# Substitutions in a minibinder against a DUF2695 protein

The target is a DUF2695 domain-containing protein from Cytophagales.

Target sequence: MSAKDEKQKRKALLNSFKQQQRDEKLAGLPLPLTELKALFDYLDEELSETDCDDTLLLTKQFLQKRNLPVTTVTEWLGDHGGYCDCEVLANVEEKFEDVL

Starting binder sequence: SEEAERERAEYLKRKHLYYMMLRLMRKLLKKGEAEEVIEVFEEFMEEVRKAGDKTDLAREVEARMRELVAKARAMLQ

Structure prediction before any mutation:
């Protein structure tokens, strides 16, 4: 096997590993991906008008209006570094950017 | 105290600003706007300098932004 073939094999292995990680992220979501995307857009718009109060106030408002599971989603957000509305954008959105 | 509450409020406003700038840089990078990514980083550094912000928050955000800047500069090569 040539050096070129070895590089291609390692690249394919890495891509497969990355795809598995993305699949696991999607399977672990506590709400539909479309709602997660909409949450991030909602926070972006609201935080351009209102300061973050170091809580998940805006996130909870979004979830309540859409009848999504507030406790489950907010606990999941905290597990991924989102303890306030701006952290949801700074940490959670960043972490899941590869599936958005 | 009133001074402690004012300092916390200022800290939260800076946290909000820095995180929104960081998110803006990620969005610009995804769109291929490499020069704008660098411009936002320079604005952030100026804000930190003007405020004299030596918090761990500012250092953490700077490090994350420098990773994005490195990607933006690679796109310009």
């Amino acid at each position: 096997m040539s050096a070129k073939d070895e590089k291609q094999k390692r690249k394919a292995l890495l891509n497969s590993f990355k795809q598995q990680q993305r699949d696991e992220k999607l399977a672990g979501l506590p709400l539909p991906l479309t709602e997660l995307k909409a949450l991030f857009d909602y926070l972006d718009e609201e935080l351009s008008e209102t300061d973050c109060d170091d809580t998940l106030l805006l996130t909870k408002q979004f979830l309540q209006k859409r009848n999504l599971p507030v406790t489950t989603v907010t606990e999941w957000l905290g597990d991924h570094g989102g303890y306030c509305d701006c952290e949801v954008l700074a940490n959670v959105e960043e972490k899941f950017e590869d599936v958005l | 105290s009133e001074e402690a509450e004012r300092e916390r409020a200022e800290y939260l406003k800076r946290k909000h600003l820095y995180y929104m700038m960081l998110r803006l840089m990620r969005k610009l990078l995804k769109k291929g706007e490499a020069e704008e990514v660098i411009e936002v980083f320079e604005e952030f550094m100026e804000e930190v300098r003007k405020a004299g912000d030596k918090t761990d928050l500012a250092r953490e955000v700077e490090a994350r932004m420098r990773e994005l800047v490195a990607k933006a500069r690679a796109m310009l090569q």

All structures here are predicted, and the effect of each substitution is inferred from the modelled interface rather than measured.

Variant 1. On the binder's first helix, changing methionine 20 to tyrosine and arginine 26 to tyrosine is predicted to be very damaging. In the starting design, which serves as the template, Met20 rests against target Leu47 and Leu89, while Arg26 forms salt bridges with target Glu93 and Glu97. The variant cannot be placed reliably on the target. Added bulk at 20 and lost charge at 26 are both plausible causes.

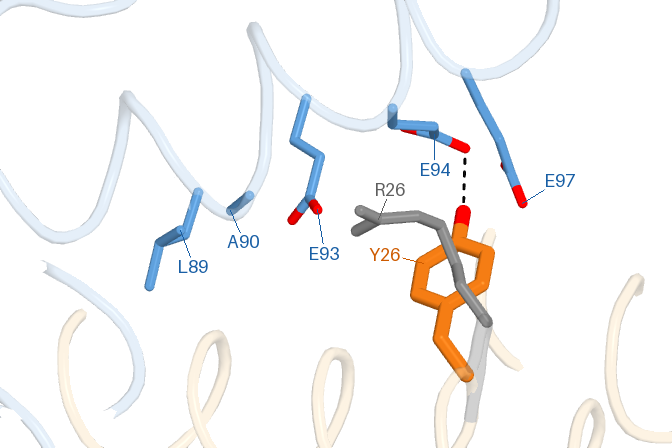
Arginine 26 to tyrosine near target Leu89, Glu93 and Glu97, with the old side chain gray, the new one orange and target residues blue. Each close-up shows one of several predicted models, with close polar atoms joined by dashes; the text follows the consensus of the predictions, so the two can differ.

Variant 2. With arginine 23 to tyrosine, also on the first helix, the modelled interface improves. The arginine forms salt bridges with target Asp44 and Glu93; the tyrosine gives these up but lies against both residues and target Leu89. Binder Arg26 also switches a salt bridge from target Glu97 to Glu94. A broad ring may suit this site better than a charge, despite the acidic surroundings. This variant becomes the template.

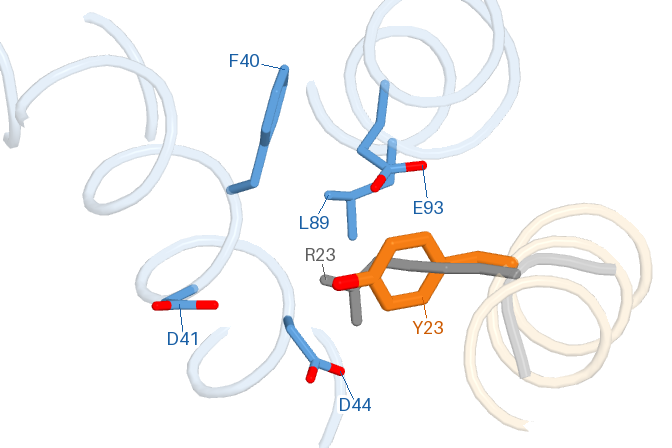
Arginine 23 to tyrosine, with target Asp44, Leu89 and Glu93.

Variant 3. Leucine 12 to isoleucine together with lysine 30 to histidine is predicted to be advantageous. Toward one end of the first helix, Ile12 touches target Asp54 as leucine does. At the other, His30 packs against and hydrogen-bonds to target Glu97, which the lysine only grazes. Binder Tyr23 also gains a hydrogen bond to target Asp44. The credit cannot be divided, and both substitutions enter the template.

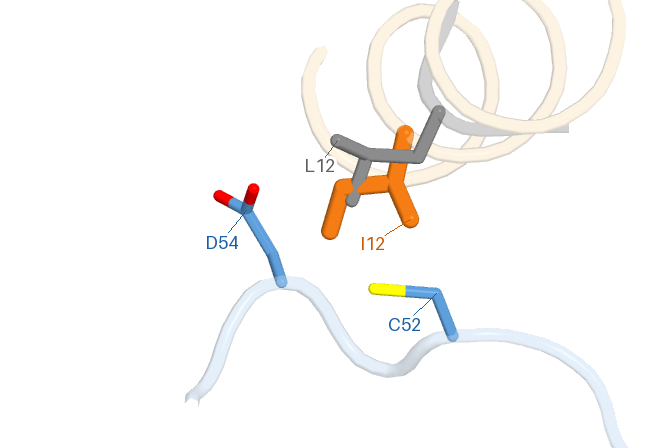
Leucine 12 to isoleucine, beside target Cys52 and Asp54.

Variant 4. The design with lysine 15 to glutamate and methionine 20 to valine is expected to be a much weaker binder. Binder Lys15 bridges target Asp54 and Glu87, so glutamate would put a negative charge between two others. Valine may also be too short to reach the target leucines that Met20 touches. No dependable binding arrangement emerges to test either explanation.

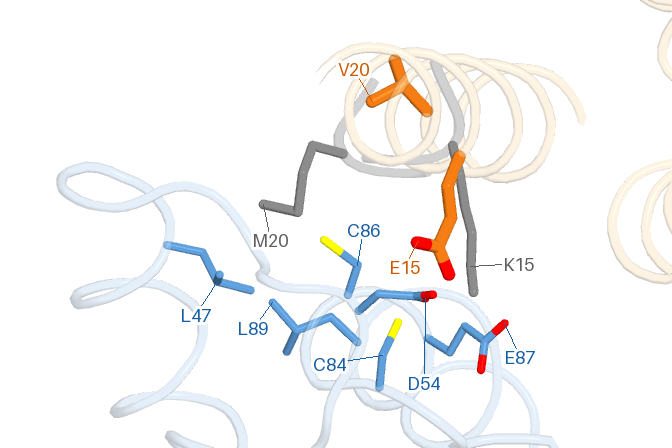
Lysine 15 to glutamate and methionine 20 to valine, with target Leu47, Asp54, Glu87 and Leu89.

Variant 5. Isoleucine 12 to glycine comes with lysine 15 to arginine, and the modelled interface deteriorates sharply. Arg15 keeps the salt bridges to target Asp54 and Glu87, but Gly12 hardly reaches Asp54, and binder Arg8 loses its bridge to that residue. Glycine removes packing surface and tends to destabilize helices, which could explain the loss, although the bulkier arginine may contribute.

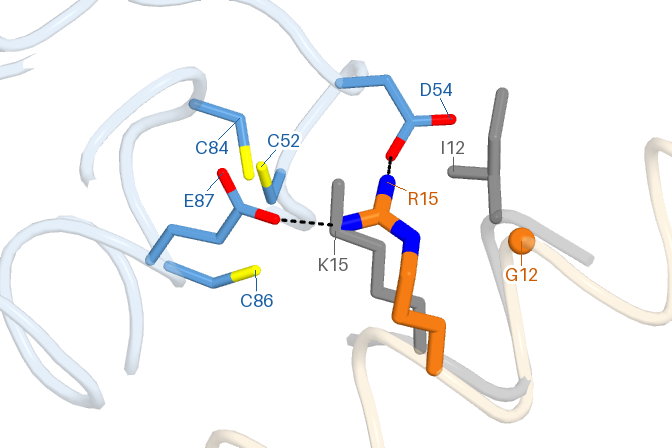
Isoleucine 12 to glycine and lysine 15 to arginine, with target Asp54, Cys86 and Glu87.

Variant 6. Pairing lysine 15 to serine with arginine 64 to histidine is predicted to be highly damaging. Binder Arg64 reaches from the third helix to form a salt bridge with target Glu94 and hydrogen bonds with target Asn91 and the Ala90 backbone. Both substitutions replace a long, positive side chain with a shorter, largely neutral one, probably a poor match for the target's carboxylates. The variant's placement is too uncertain to assign contacts.

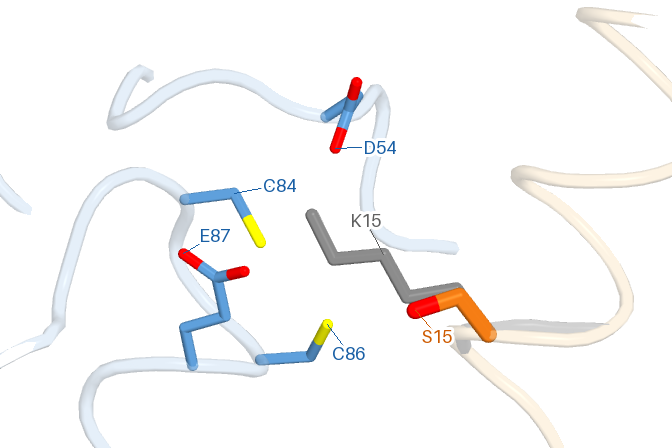
Lysine 15 to serine, overlaid on the template's pose, with target Asp54, Cys86 and Glu87.

Variant 7. Arginine 26 to alanine, on its own, is expected to give a much weaker binder. The salt bridges to target Glu93 and Glu97 disappear, and alanine only brushes target Glu94. The losses spread: binder His30 drops its hydrogen bond to Glu97, and binder Arg64 its bridge to Glu94. Arg26 thus appears to support a network of contacts along this acidic target helix.

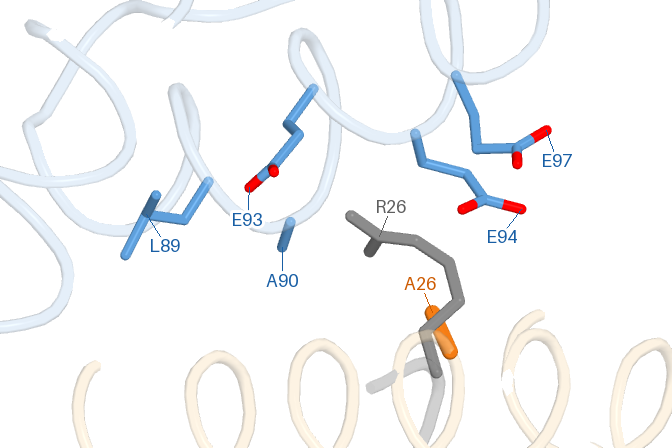
Arginine 26 to alanine, facing target Glu93, Glu94 and Glu97.

Variant 8. Histidine 30 to glutamine is predicted to be tolerated, with essentially no change. Glutamine makes only glancing contact with target Glu97, where histidine packs and forms a hydrogen bond. That bond therefore seems dispensable, perhaps because water readily replaces polar contacts at the edge of an interface. The template keeps His30.

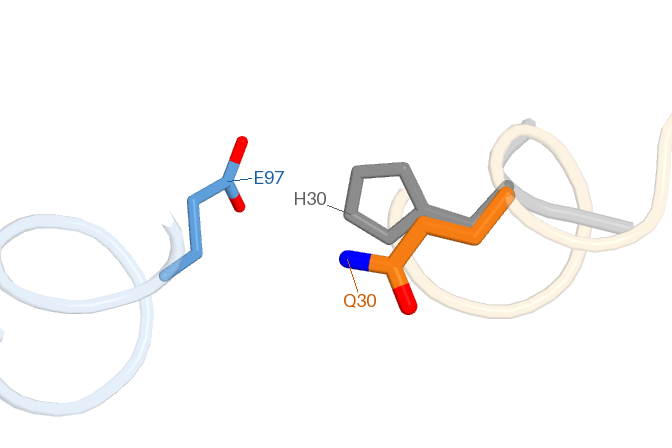
Histidine 30 to glutamine, next to target Glu97.

Variant 9. After tyrosine 23 to alanine and arginine 26 to glutamine, the modelled interface deteriorates greatly. Ala23 loses the ring's contacts with target Asp44 and scarcely meets target Leu89. Gln26 hydrogen-bonds to the backbone of target Ala90 but, being neutral, cannot form salt bridges. As in variant 7, binder Arg64 loses its bridge to target Glu94. Removing Arg26 could be enough to explain this result, so the cost of Ala23 is unclear.

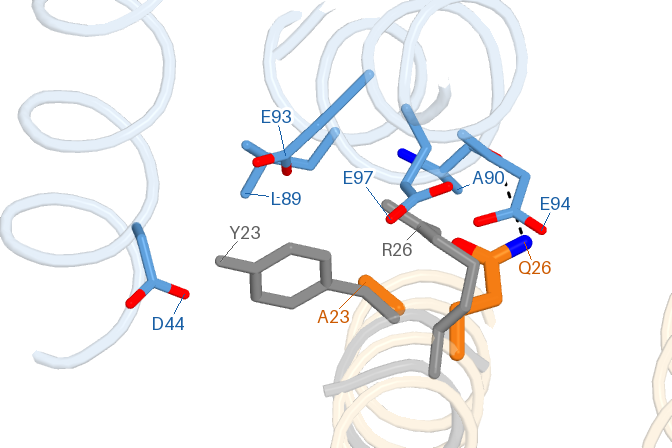
Tyrosine 23 to alanine and arginine 26 to glutamine, with target Asp44, Leu89, Ala90 and Glu93.

Variant 10. A design carrying histidine 16 to tyrosine and leucine 24 to arginine is expected to be a stronger binder. Midway along the first helix, Tyr16 keeps histidine's packing against target loop residues Asp51 and Cys52, adds packing against target Leu47, and moves its hydrogen bond from the Cys52 backbone to that of Leu47. Arg24 has no consistent target partner. The contacts point to Tyr16, but extra positive charge near an acidic target may also help. Both join the template.

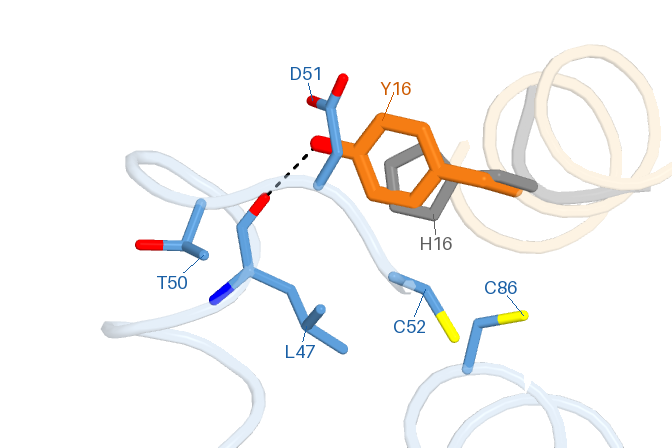
Histidine 16 to tyrosine, with target Leu47, Asp51 and Cys52.

Variant 11. Arginine 26 to histidine is predicted to be damaging. In this template, Arg26 pairs with target Glu93 and hydrogen-bonds to the backbone of target Leu89. Histidine makes neither contact and instead hydrogen-bonds to target Glu94, which loses its salt bridge with binder Arg64. The new bond apparently does not make up for arginine's reach and charge.

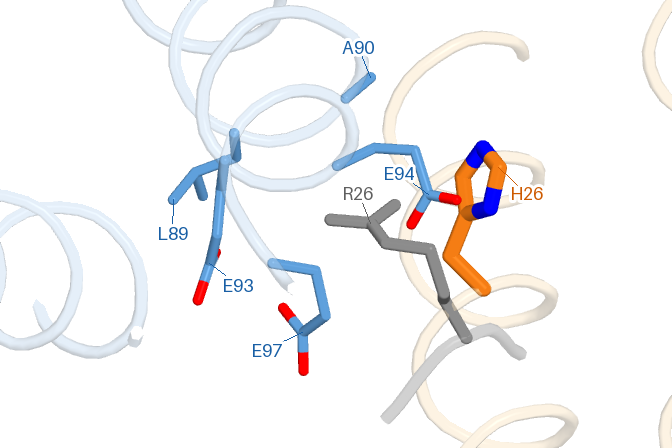
Arginine 26 to histidine, near target Leu89, Glu93 and Glu94.

Variant 12. Methionine 20 to arginine plus lysine 27 to isoleucine is expected to make a far weaker binder. Arginine would bring a charge to the nonpolar patch formed by target Leu47 and Leu89, while isoleucine cannot replace the salt bridge from binder Lys27 to target Glu93. Each looks like a chemical mismatch, but the prediction settles on no trustworthy complex, and neither is tested alone.

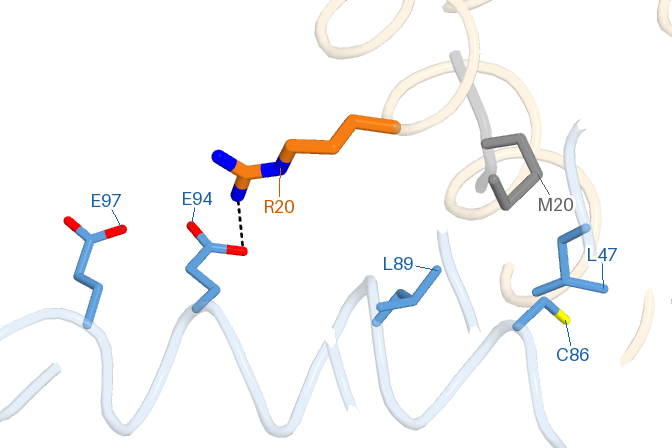
Methionine 20 to arginine, with target Leu47, Cys86 and Leu89.

Variant 13. Tyrosine 19 to phenylalanine leaves the modelled interface about as good as before. From the middle of the first helix, either ring lies against target Cys86, Glu87 and Ala90. Since the two differ only by a hydroxyl, the ring seems to supply the useful contact. Tyr19 stays in the template.

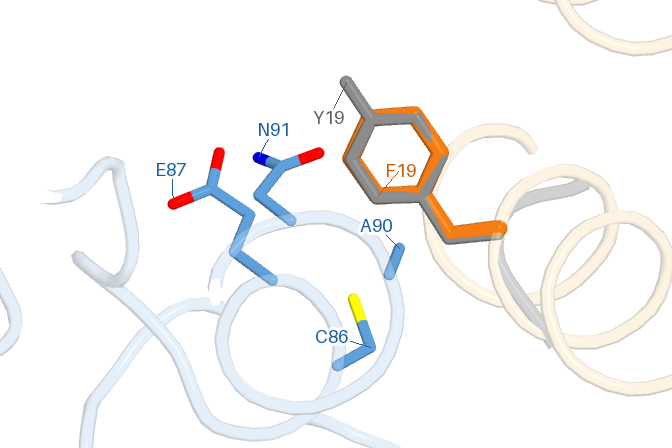
Tyrosine 19 to phenylalanine, with target Cys86, Glu87 and Ala90.

Variant 14. The combination of arginine 8 to tyrosine and isoleucine 12 to glutamate is predicted to be severely damaging. Both positions face target Asp54 from early in the first helix. Tyr8 offers a hydrogen bond in place of a salt bridge, and Glu12 sets its own negative charge close to the aspartate. Lost attraction and added repulsion together are a likely explanation.

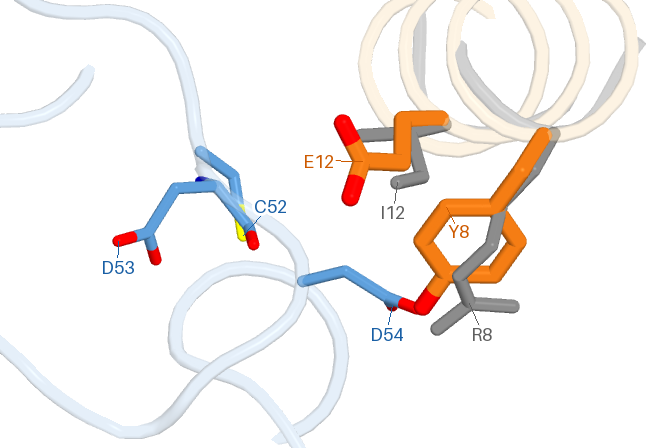
Arginine 8 to tyrosine and isoleucine 12 to glutamate, beside target Cys52, Asp53 and Asp54.

Variant 15. With arginine 64 to serine as the only substitution, the modelled interface deteriorates sharply. Serine retains none of arginine's bonds to target Ala90, Asn91 and Glu94. On the first helix, binder Tyr16 and Met20 also lose packing against target Leu47 and Leu89, respectively. This suggests that the contact from the third helix helps seat the whole binder.

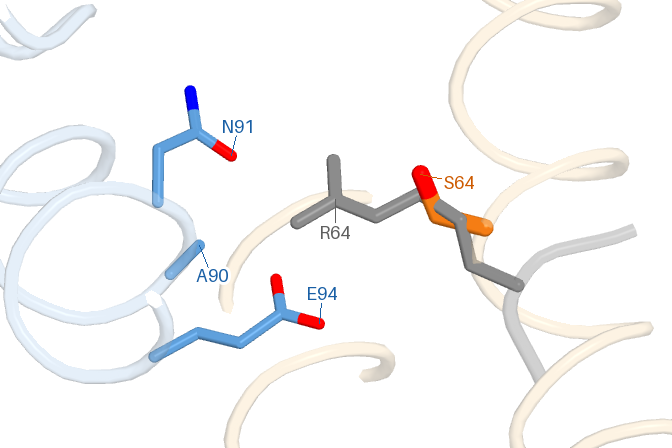
Arginine 64 to serine, opposite target Ala90, Asn91 and Glu94.

Variant 16. Tyrosine 16 to serine with arginine 64 to lysine is expected to yield a much weaker binder. Ser16 touches target Cys52 and hydrogen-bonds to its backbone, but no longer reaches target Leu47 or Asp51. Lys64 keeps only the hydrogen bond to target Asn91. Positive charge alone thus fails to reproduce the contacts of arginine's branched tip, though either substitution could contribute to the outcome.

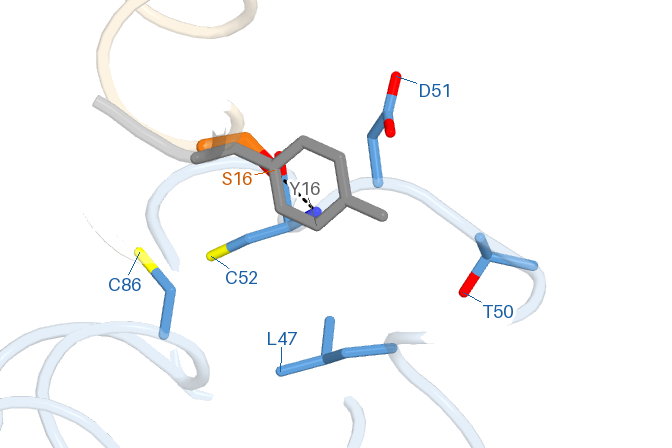
Tyrosine 16 to serine, with target Leu47, Asp51 and Cys52.

Variant 17. Tyrosine 16 to valine and histidine 30 to asparagine are together predicted to be tolerated, with no clear gain or loss. Val16 gives up target Leu47 and Asp51 but nestles against target Cys52 and Cys86, while binder Met20 shifts from target Leu89 to Cys86. Asn30 preserves the hydrogen bond to target Glu97. Alternative nonpolar packing seems able to stand in for the ring at 16. The template is unchanged.

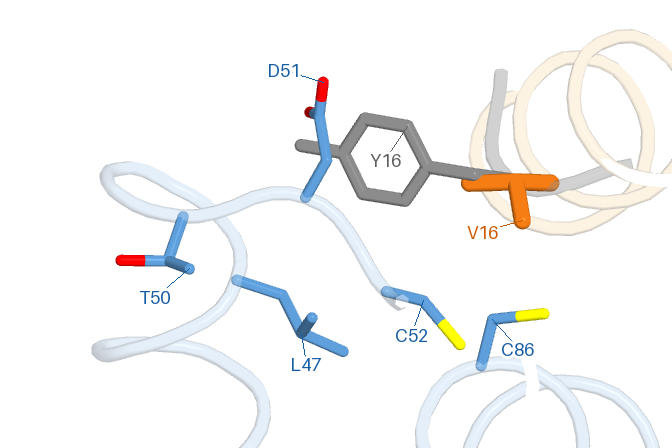
Tyrosine 16 to valine, with target Leu47, Cys52 and Cys86.

Variant 18. Changing isoleucine 12 to arginine and arginine 64 to asparagine is predicted to be very damaging. Arg12 touches target Asp54 without forming a salt bridge, and binder Arg8 loses its own bridge there. Asn64 makes no lasting contact with the target. Given variant 15, losing Arg64 may account for the result, so Arg12 cannot be judged separately.

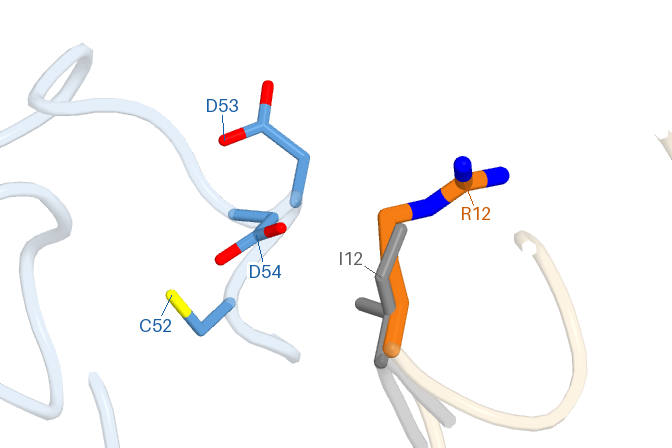
Isoleucine 12 to arginine, beside target Cys52, Asp53 and Asp54.

Variant 19. With arginine 8 to lysine and lysine 15 to leucine, the design is expected to be a far weaker binder. Lys8 conserves the charge that faces target Asp54, but leucine cannot form Lys15's bridges to target Asp54 and Glu87. As with the other variants lacking a positive charge at 15, no reliable complex is predicted. The pattern implicates that charge, although each case includes a second substitution.

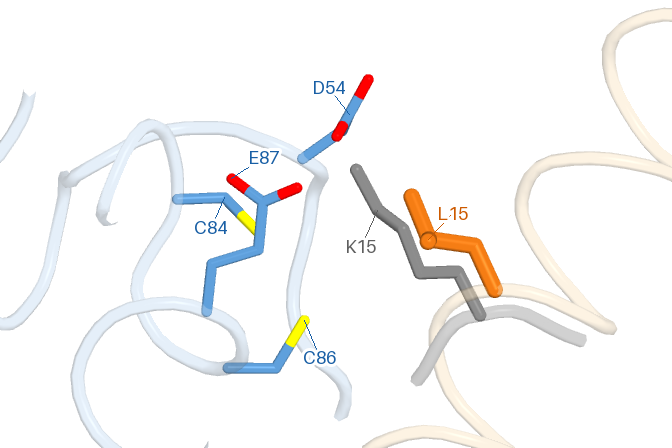
Lysine 15 to leucine, with target Asp54, Cys86 and Glu87.

The best design overall is variant 10, which has a confidently modelled interface and is expected to be a much stronger binder than the start. It carries leucine 12 to isoleucine, histidine 16 to tyrosine, arginine 23 to tyrosine, leucine 24 to arginine and lysine 30 to histidine.

Final binder sequence: SEEAERERAEYIKRKYLYYMMLYRMRKLLHKGEAEEVIEVFEEFMEEVRKAGDKTDLAREVEARMRELVAKARAMLQ

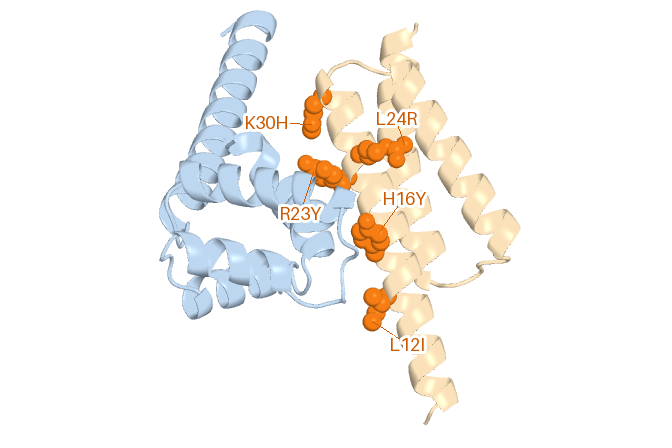
The final complex, with the target pale blue, the binder pale orange and side chains that differ from the start as orange spheres.

Against this target, the predictions favor a helix with uncharged packing residues in the middle and positive residues on either side. The clearest preferences are for arginine at binder positions 26 and 64, where it combines salt bridges to target Glu93 and Glu94 with hydrogen bonds to the target backbone. Paired substitutions suggest, less directly, keeping positive side chains at binder positions 8 and 15 for target Asp54 and Glu87, and at 27 for Glu93.

In the middle of the binder helix, the predictions favor tyrosine over arginine at 23 and accept tyrosine or phenylalanine at 19. Tyrosine or valine can serve at 16, while flexible, nonpolar methionine at 20 and isoleucine or leucine at 12 remain the safest choices, though none of these positions is tested alone. Position 30 accepts several neutral polar side chains.

The changes to avoid, on these predictions, are replacing Arg26 or Arg64 and, with less certainty, removing the positive charge at 15, putting an acidic residue beside target Asp54, introducing glycine at 12, or placing a charged, aromatic or short side chain at 20.